The target was a PIN domain-containing protein from Streptomycetaceae.

Target sequence: MGSSTTSFDGAVVVDSGGLYHIVNCHTREAARLNKMALSGDLRLLAPMVVFSDCSAMRMCWDAECIKEEEGATAFNTLRDFHARRGVEVIQPSTEFALAAGELYERCIARHVLGSEVLSCCHAALLAEREGLPLVSVNEARYCYVPISSADSMQVHFV

Starting minibinder: MKSLTLKEIAKKEVEKLKKKFKVLEEGFKAVEEGKLSEEVKEELESEYERTSDQYDFQLAKAN

This is the structural model for those sequences.
Amino acid sequence: MGSSTTSFDGAVVVDSGGLYHIVNCHTREAARLNKMALSGDLRLLAPMVVFSDCSAMRMCWDAECIKEEEGATAFNTLRDFHARRGVEVIQPSTEFALAAGELYERCIARHVLGSEVLSCCHAALLAEREGLPLVSVNEARYCYVPISSADSMQVHFV
Amino acid sequence: MKSLTLKEIAKKEVEKLKKKFKVLEEGFKAVEEGKLSEEVKEELESEYERTSDQYDFQLAKAN
Repeated sequence: MGSSTTSFDGAVVVDSGGLYHIVNCHTREAARLNKMALSGDLRLLAPMVVFSDCSAMRMCWDAECIKEEEGATAFNTLRDFHARRGVEVIQPSTEFALAAGELYERCIARHVLGSEVLSCCHAALLAEREGLPLVSVNEARYCYVPISSADSMQVHFV
Repeated sequence: MKSLTLKEIAKKEVEKLKKKFKVLEEGFKAVEEGKLSEEVKEELESEYERTSDQYDFQLAKAN
């Protein structure tokens, strides 16, 4: 009864877009992970800065992506999801935060831009150090983050 | 398709960057033919340098 994927009872790291999709069940895959997280079959690990970025997404009222009503609902849903233990928020050590900052500097030096790049560096570093898959919505972002485990780290898209 | 390794993602990005080089080459040709300004040429040169750096980075990761 084995799986052909890493869909065991393990953990995954989420970035802010991935967490947002999961909390809101934005896609069929996101909804599947939402259910697994709330049932205890999957642990979602969010660096603190990722959680903060996800919380702030309701404040980004983009006509293309997030309507005012959906943003307010998403914020309350994130609070409820966390209260139901659907996501674990991971506090960085000082050393971890400095290492993530170094990754960020290297991303900027390669012209990788975006308001969420620092939190993406936190997510990538956590996934690398813990040997865990990363859950995201961004198809290309993480090949630009200069972590050393490029051959083995998996990115799961929601 | 639900998951990819960073190496697999980098391989896909290399192909996108190859297409970007083709667009930049067309832009340089248009400048040479007098169809685009010197200001556009400078922008193309800057974009080419960024694209080349990104290509080298992704190619190394893809291999």

The structures and the direction of each change in binding were computed, and none was confirmed by measurement.

Step 1 made the edits L4F+L6E in the starting design, the first incumbent. In the binder's strand, L4 paired its backbone with target V155 and rested on F157. In its first helix, L6 sat among target Y142, I147, A150 and M153. Following L4F+L6E, predicted binding was greatly reduced. No reliable pose emerged. Placing a charge among those largely nonpolar residues was probably costly, though the two edits were not separated.

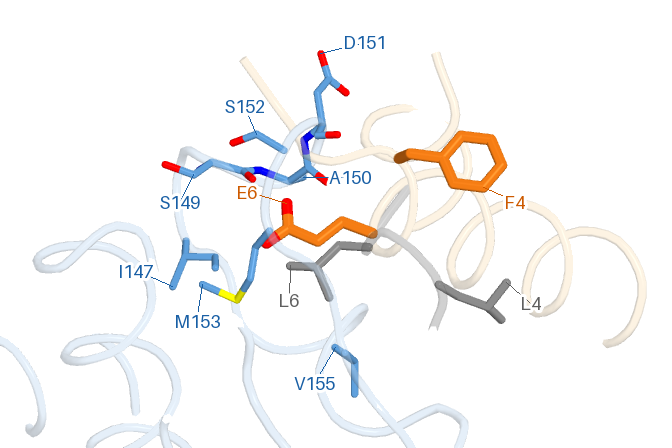
L4F+L6E laid onto the earlier design's pose near target I147, A150, M153 and V155, with old side chains gray, new ones orange and target residues blue. Throughout, dashed lines are the polar contacts of just the one model drawn; some don't hold up in repeat predictions, and the text doesn't count them.

Step 2 tried L6F+I9T+Q54L. Besides L6, it changed first-helix I9, which touched target A140, C143, V155 and F157, and second-helix Q54, which lay against target Y144. The mutant was expected to bind less avidly than the incumbent. F6 reached further, to target A124, L134 and V155, while T9 traded its packing for a hydrogen bond to the target C143 backbone. L54 stayed on target Y144. Extra bulk at position 6 or lost packing at 9 could explain the decline.

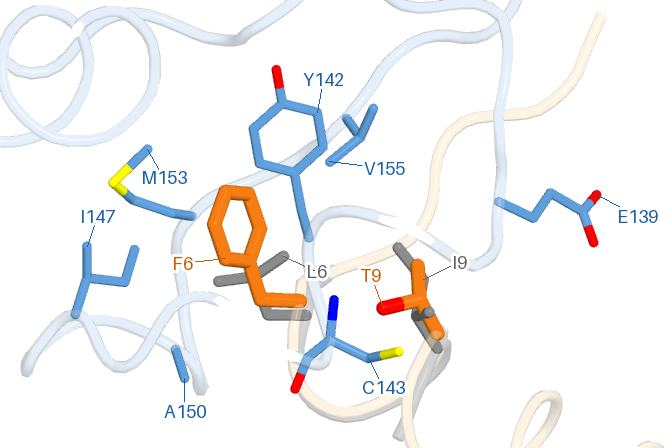
L6F and I9T beside target Y142, C143, I147, M153 and V155.

Step 3, Q54W, changed only that neighbor of target Y144. The modelled interaction lost much of its strength against the incumbent. The binder could not be placed with confidence, so contacts offered no explanation, but an indole ring may have been too large for this spot.

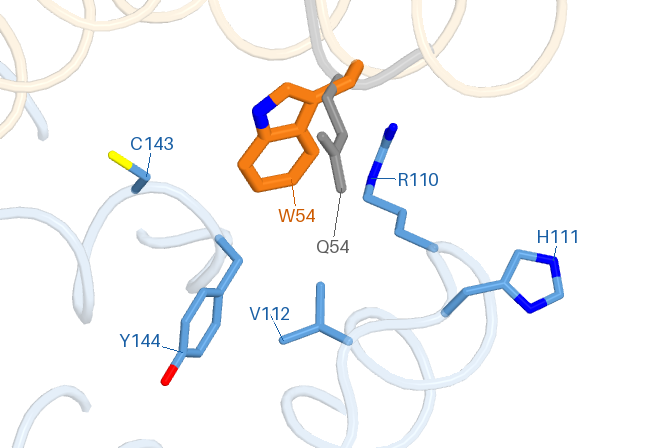
Q54W near target R110, H111 and Y144.

Step 4 combined S3Y+K7L+A10W. On the strand, S3 hydrogen-bonded to target H156. In the first helix, K7 touched target D151 and made a backbone bond to A150, while A10 grazed target C143. The variant's predicted binding fell far short of the incumbent's. It had no dependable pose. Tryptophan may have crowded the space around a small alanine, but any of the edits could have contributed.

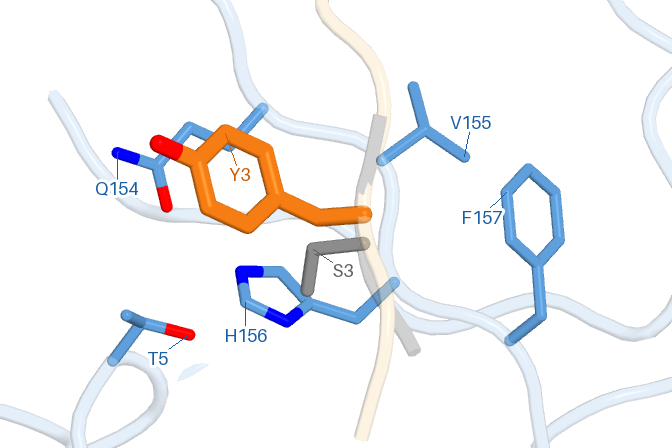
S3Y beside target Q154, V155, H156 and F157.

Step 5 was E13R+F57Y. First-helix E13 lay against target C143 and Y144 and hydrogen-bonded to the latter, while second-helix F57 touched target R110, Y144 and P146. Following these edits, computed binding was sharply reduced. No trustworthy arrangement was found. Reversing the charge at position 13 was the more drastic chemical change and so the likelier cause, although it was not isolated.

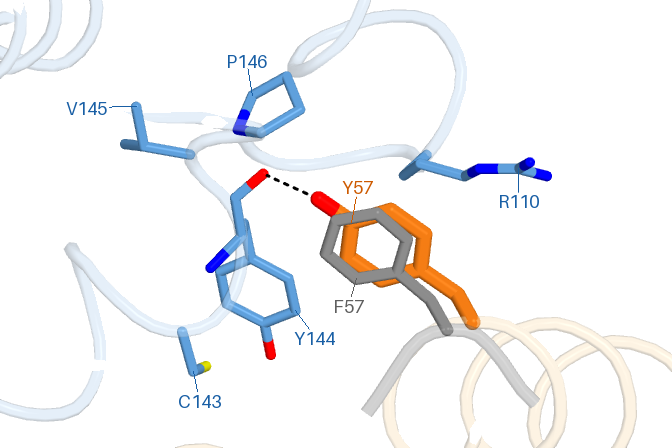
F57Y among target R110, Y144 and P146.

Step 6, F57S, removed the binder's ring from target R110, Y144 and P146. The mutant was predicted to bind about as avidly as the incumbent, which stayed in place. S57 made no lasting contact, and hydrogen bonds from binder L6 and K7 to target A150, and from binder K61 to target V145, disappeared. These losses did not explain the tie, a reminder that a visible contact need not contribute much.

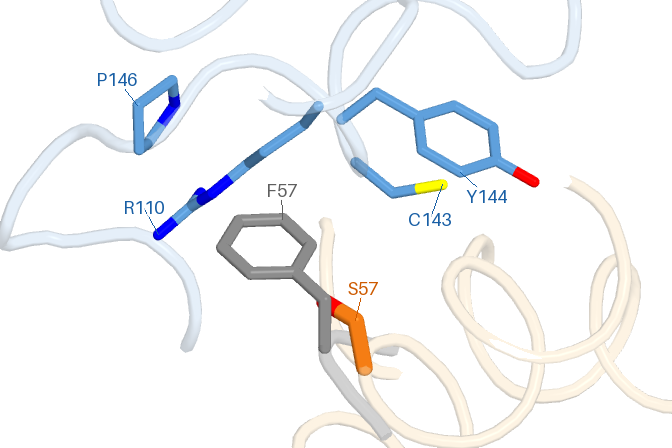
F57S near target R110, Y144 and P146.

Step 7 introduced E8Q+E43K+E45K, replacing glutamates on both helices that had no stable contact with the target. The modelled interaction kept roughly the incumbent's strength, and the edits were not retained. The new residues also stayed clear of the target, which probably explains why so large a shift in charge mattered so little.

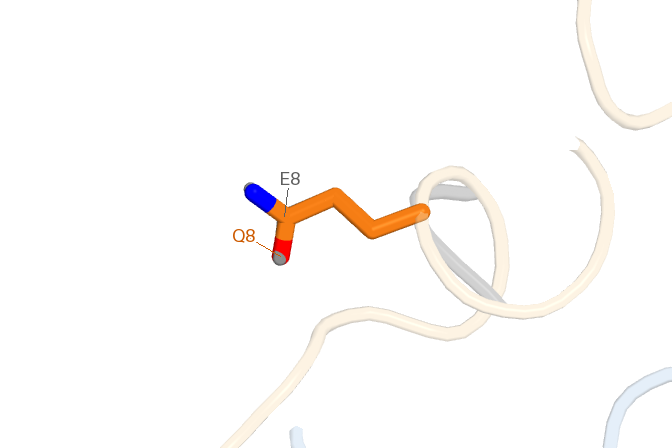
E8Q, with no target residue close enough to be drawn.

Step 8 made L6F alone, in the pocket lined by target Y142, I147, A150 and M153. In the prediction, this variant underperformed the incumbent. Its pose was uncertain. A rigid ring seemed to suit the pocket less well than leucine, which may also account for part of step 2.

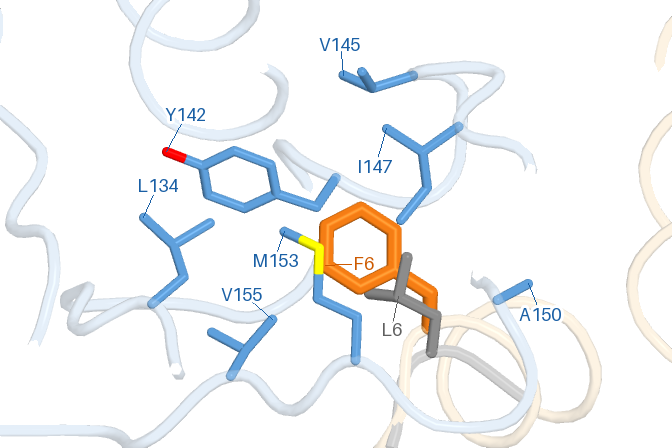
L6F among target L134, Y142, I147, A150 and M153.

Step 9 paired L4E+D53Y. The strand's L4 rested on target F157, and second-helix D53 formed a salt bridge with target R110. Following L4E+D53Y, predicted binding was reduced. E4 kept both the backbone pairing and the contact with target F157, but Y53 only brushed target R110 and H111, and binder I9 came off target F157. The lost salt bridge and a charge beside an aromatic ring were both plausible costs.

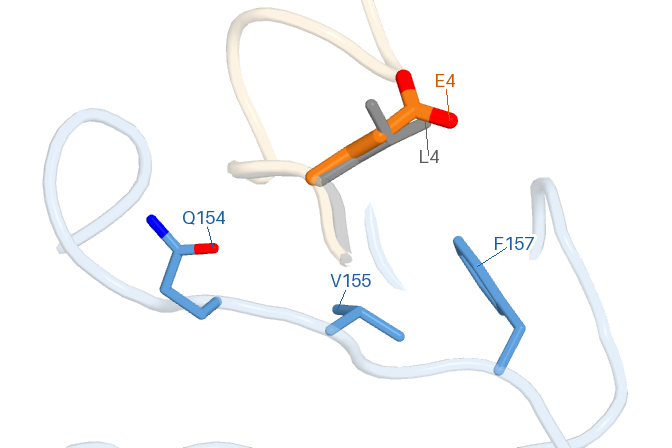
L4E beside target Q154, V155 and F157.

Step 10, E13W, replaced the glutamate that touched target C143 and hydrogen-bonded to Y144. The mutant was expected to bind far less avidly than the incumbent. No convincing complex resulted. Tryptophan is much bulkier and lacks the carboxylate, so it probably could not reproduce glutamate's fit.

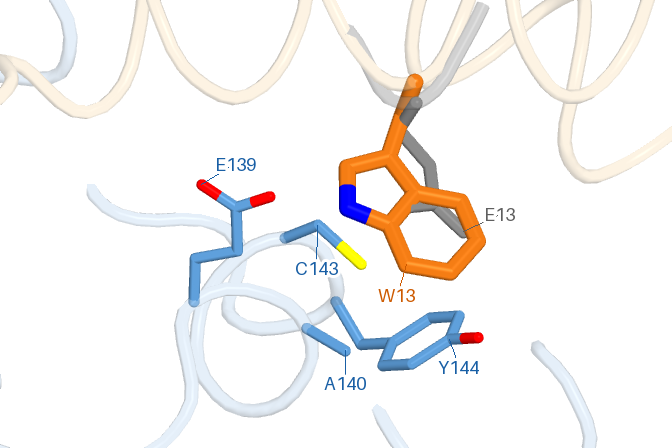
E13W near target E139, A140, C143 and Y144.

Step 11, L6A, shortened the side chain surrounded by target Y142, I147, A150 and M153. The computed interaction lost a great deal of strength against the incumbent. There was no settled pose to inspect, but alanine presumably left the pocket underfilled. Together with L6F, this suggested a site particular about size.

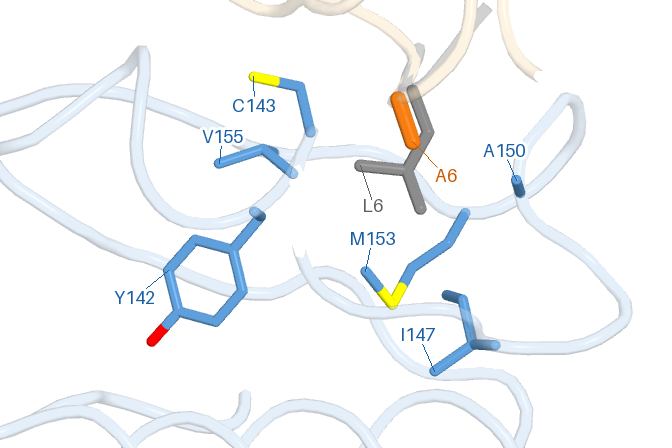
L6A among target Y142, I147, A150 and M153.

Step 12, E13D, kept the acid facing target C143 and Y144 but made it one carbon shorter. The variant's predicted binding underperformed the incumbent's by a wide margin. Its placement was again unreliable. Charge alone was evidently insufficient, and the arginine, tryptophan and aspartate results all fitted a need for a carboxylate at glutamate's reach.

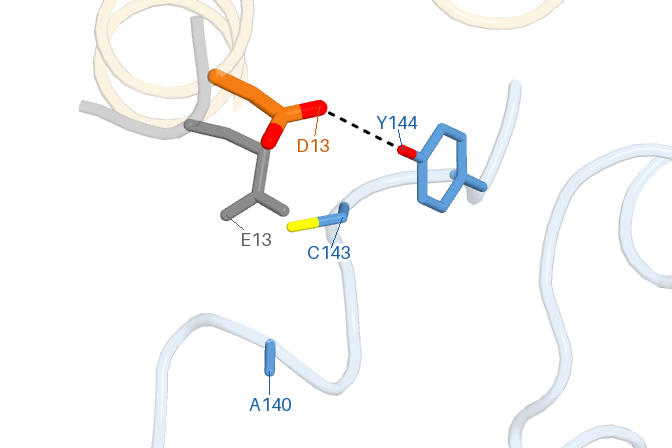
E13D beside target A140, C143 and Y144.

Step 13, L4V, changed the strand residue that paired with target V155 and leaned on F157. Following L4V, modelled binding was reduced. No clear pose was obtained. Valine generally suits strands, so the likelier problem was a side chain too short to pack well against target F157.

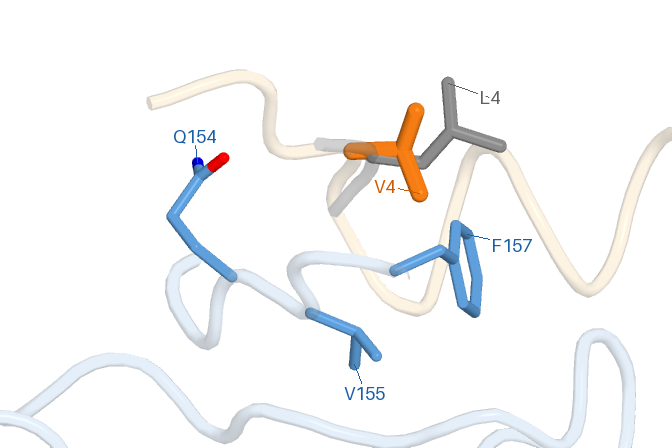
L4V beside target Q154, V155 and F157.

Step 14 brought together S3T+F57W+K61R. Binder S3 bonded to target H156, and binder F57 touched target R110, Y144 and P146. Second-helix K61 hydrogen-bonded to the target backbone at C143 and V145 and lay against C143 and A150. The mutant was predicted to bind more avidly than the incumbent, and replaced it.

T3 kept its hydrogen bond and added packing against target Q154 and H156, while W57 kept phenylalanine's partners. R61 no longer touched target A150 but extended its bonding to the backbone of Y142. Binder K7 lost its backbone bond to target A150. Threonine's extra methyl, the broader ring and arginine's ability to bridge several carbonyls could each have helped, and none could be credited alone.

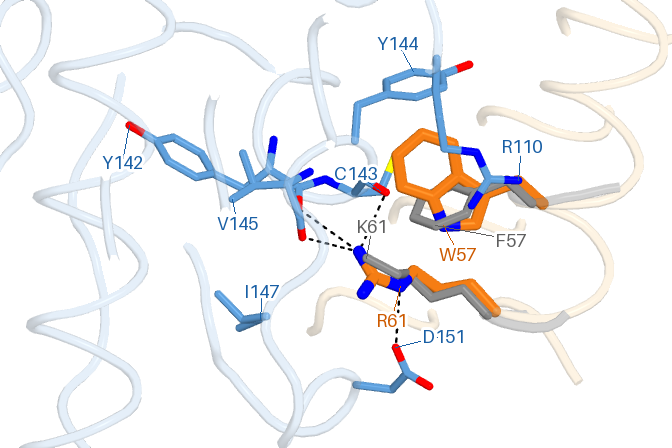
F57W and K61R near target R110, Y142, C143, Y144 and V145.

Step 15 added A10E+D53E+Q58L to the new incumbent. Binder A10 skimmed target C143, and binder D53 paired with target R110. Second-helix Q58 touched target C143 and Y144 and bonded to the C143 backbone. The variant's computed binding trailed the incumbent's. E10 still made only glancing contact, E53 exchanged the salt bridge for a contact with target I108, and L58 kept the packing without the hydrogen bond. Binder W57 also left target R110. The lost polar interactions may have outweighed some new packing along the first helix.

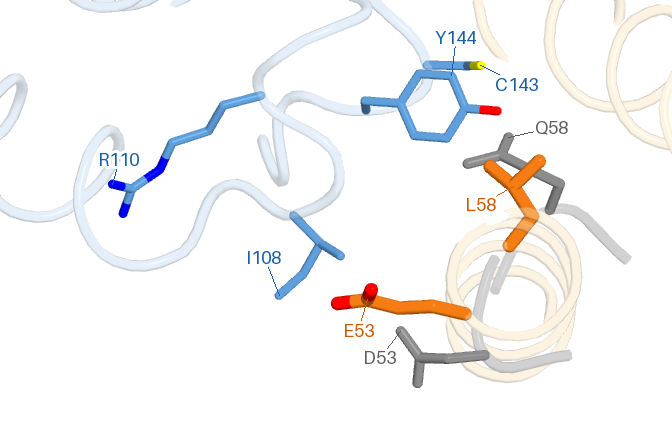
D53E and Q58L near target I108, R110, C143 and Y144.

Step 16, L6I, put leucine's isomer into the pocket of target Y142, I147, A150 and M153. The modelled interaction gained strength over the incumbent, and the edit was carried forward. I6 kept those partners and also reached target C143. The backbones of binder I6 and K7 now both bonded to target A150, while binder M1 and T5 touched target E29 and D151, respectively. Moving the branch while keeping the volume probably seated the start of the helix better.

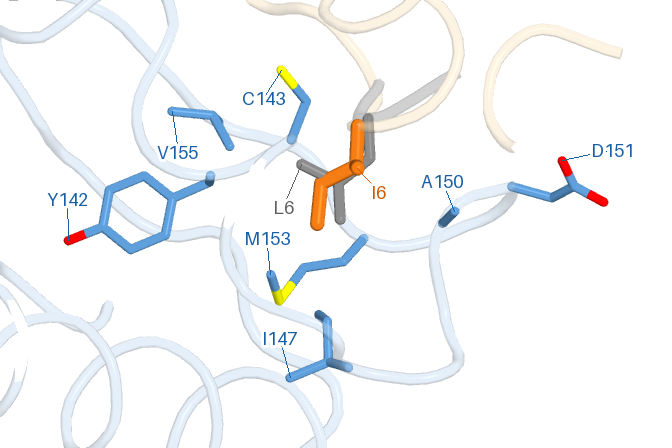
L6I among target Y142, C143, I147, A150 and M153.

Step 17 tried I9L+Q58N. Binder I9 touched target A140, C143, V155 and F157, and binder Q58 lay on target C143 and Y144, bonding to the C143 backbone. Following I9L+Q58N, predicted binding was enhanced, and this variant became the incumbent. L9 touched only target V155 and F157, and N58 hydrogen-bonded to target Y144. Binder I6 left target C143, but binder K12 gained a salt bridge to target E139, D53 a contact with target H111, and Q54 a bond to the target R110 backbone. The benefit may have come from both helices settling differently, with neither edit isolated.

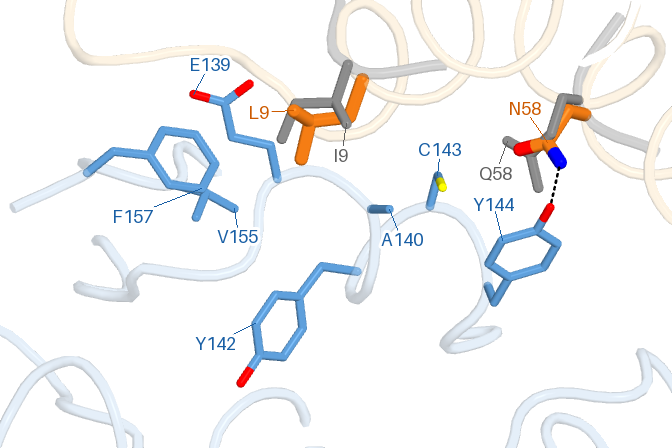
I9L and Q58N near target E139, C143, Y144, V155 and F157.

Step 18 made E43K+R50K in the second helix, where E43 had no persistent contact and R50 leaned on target H111. The variant's predicted binding roughly paralleled the incumbent's, so the edits were not kept. K43 remained free and K50 still touched target H111, suggesting that either long, basic side chain could serve there.

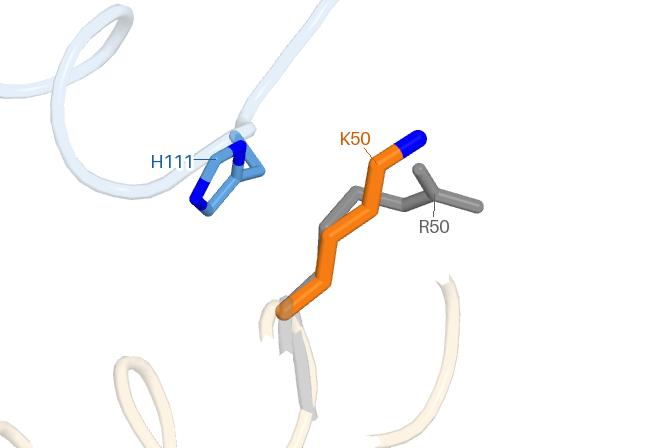
R50K beside target H111.

The best design overall came from step 17. It carried S3T+L6I+I9L+F57W+Q58N+K61R and was predicted, with a confidently modelled interface, to bind far better than the start.

Final sequence: MKTLTIKELAKKEVEKLKKKFKVLEEGFKAVEEGKLSEEVKEELESEYERTSDQYDWNLARAN

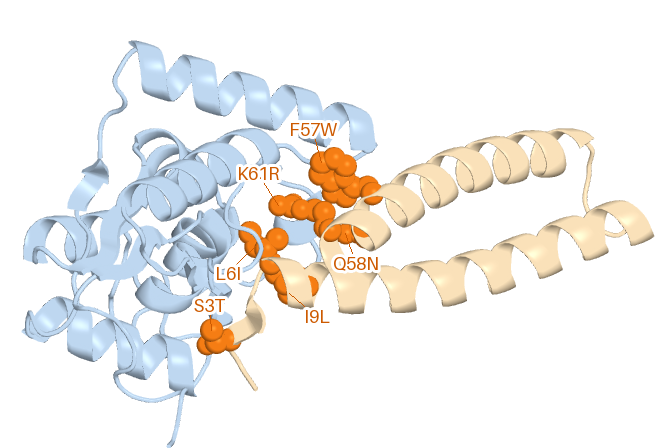
The whole final complex, with the target pale blue, the binder pale orange and the side chains that differ from the start as orange spheres.

The predictions favored a binder that paired a short strand with target V155 to F157, filled the neighboring nonpolar pocket, and surrounded target Y144 with its two helices. Single edits gave the firmest guidance: isoleucine at binder position 6 for the pocket, glutamate at 13 to reach target Y144, and leucine at 4 against target F157. Threonine at 3, leucine at 9, tryptophan at 57, asparagine at 58 and a backbone-binding arginine at 61 were favored only in groups, and position 57 had tolerated serine. Keeping binder D53 opposite target R110 also looked useful, though it was never changed alone.

The predictions argued against a tiny or aromatic residue at binder position 6, a shorter acid or a bulky ring at 13, valine at 4 and tryptophan at 54. Charges at 4 or 6 appeared only in combinations predicted to bind worse, and changing charges away from the interface offered no predicted gain.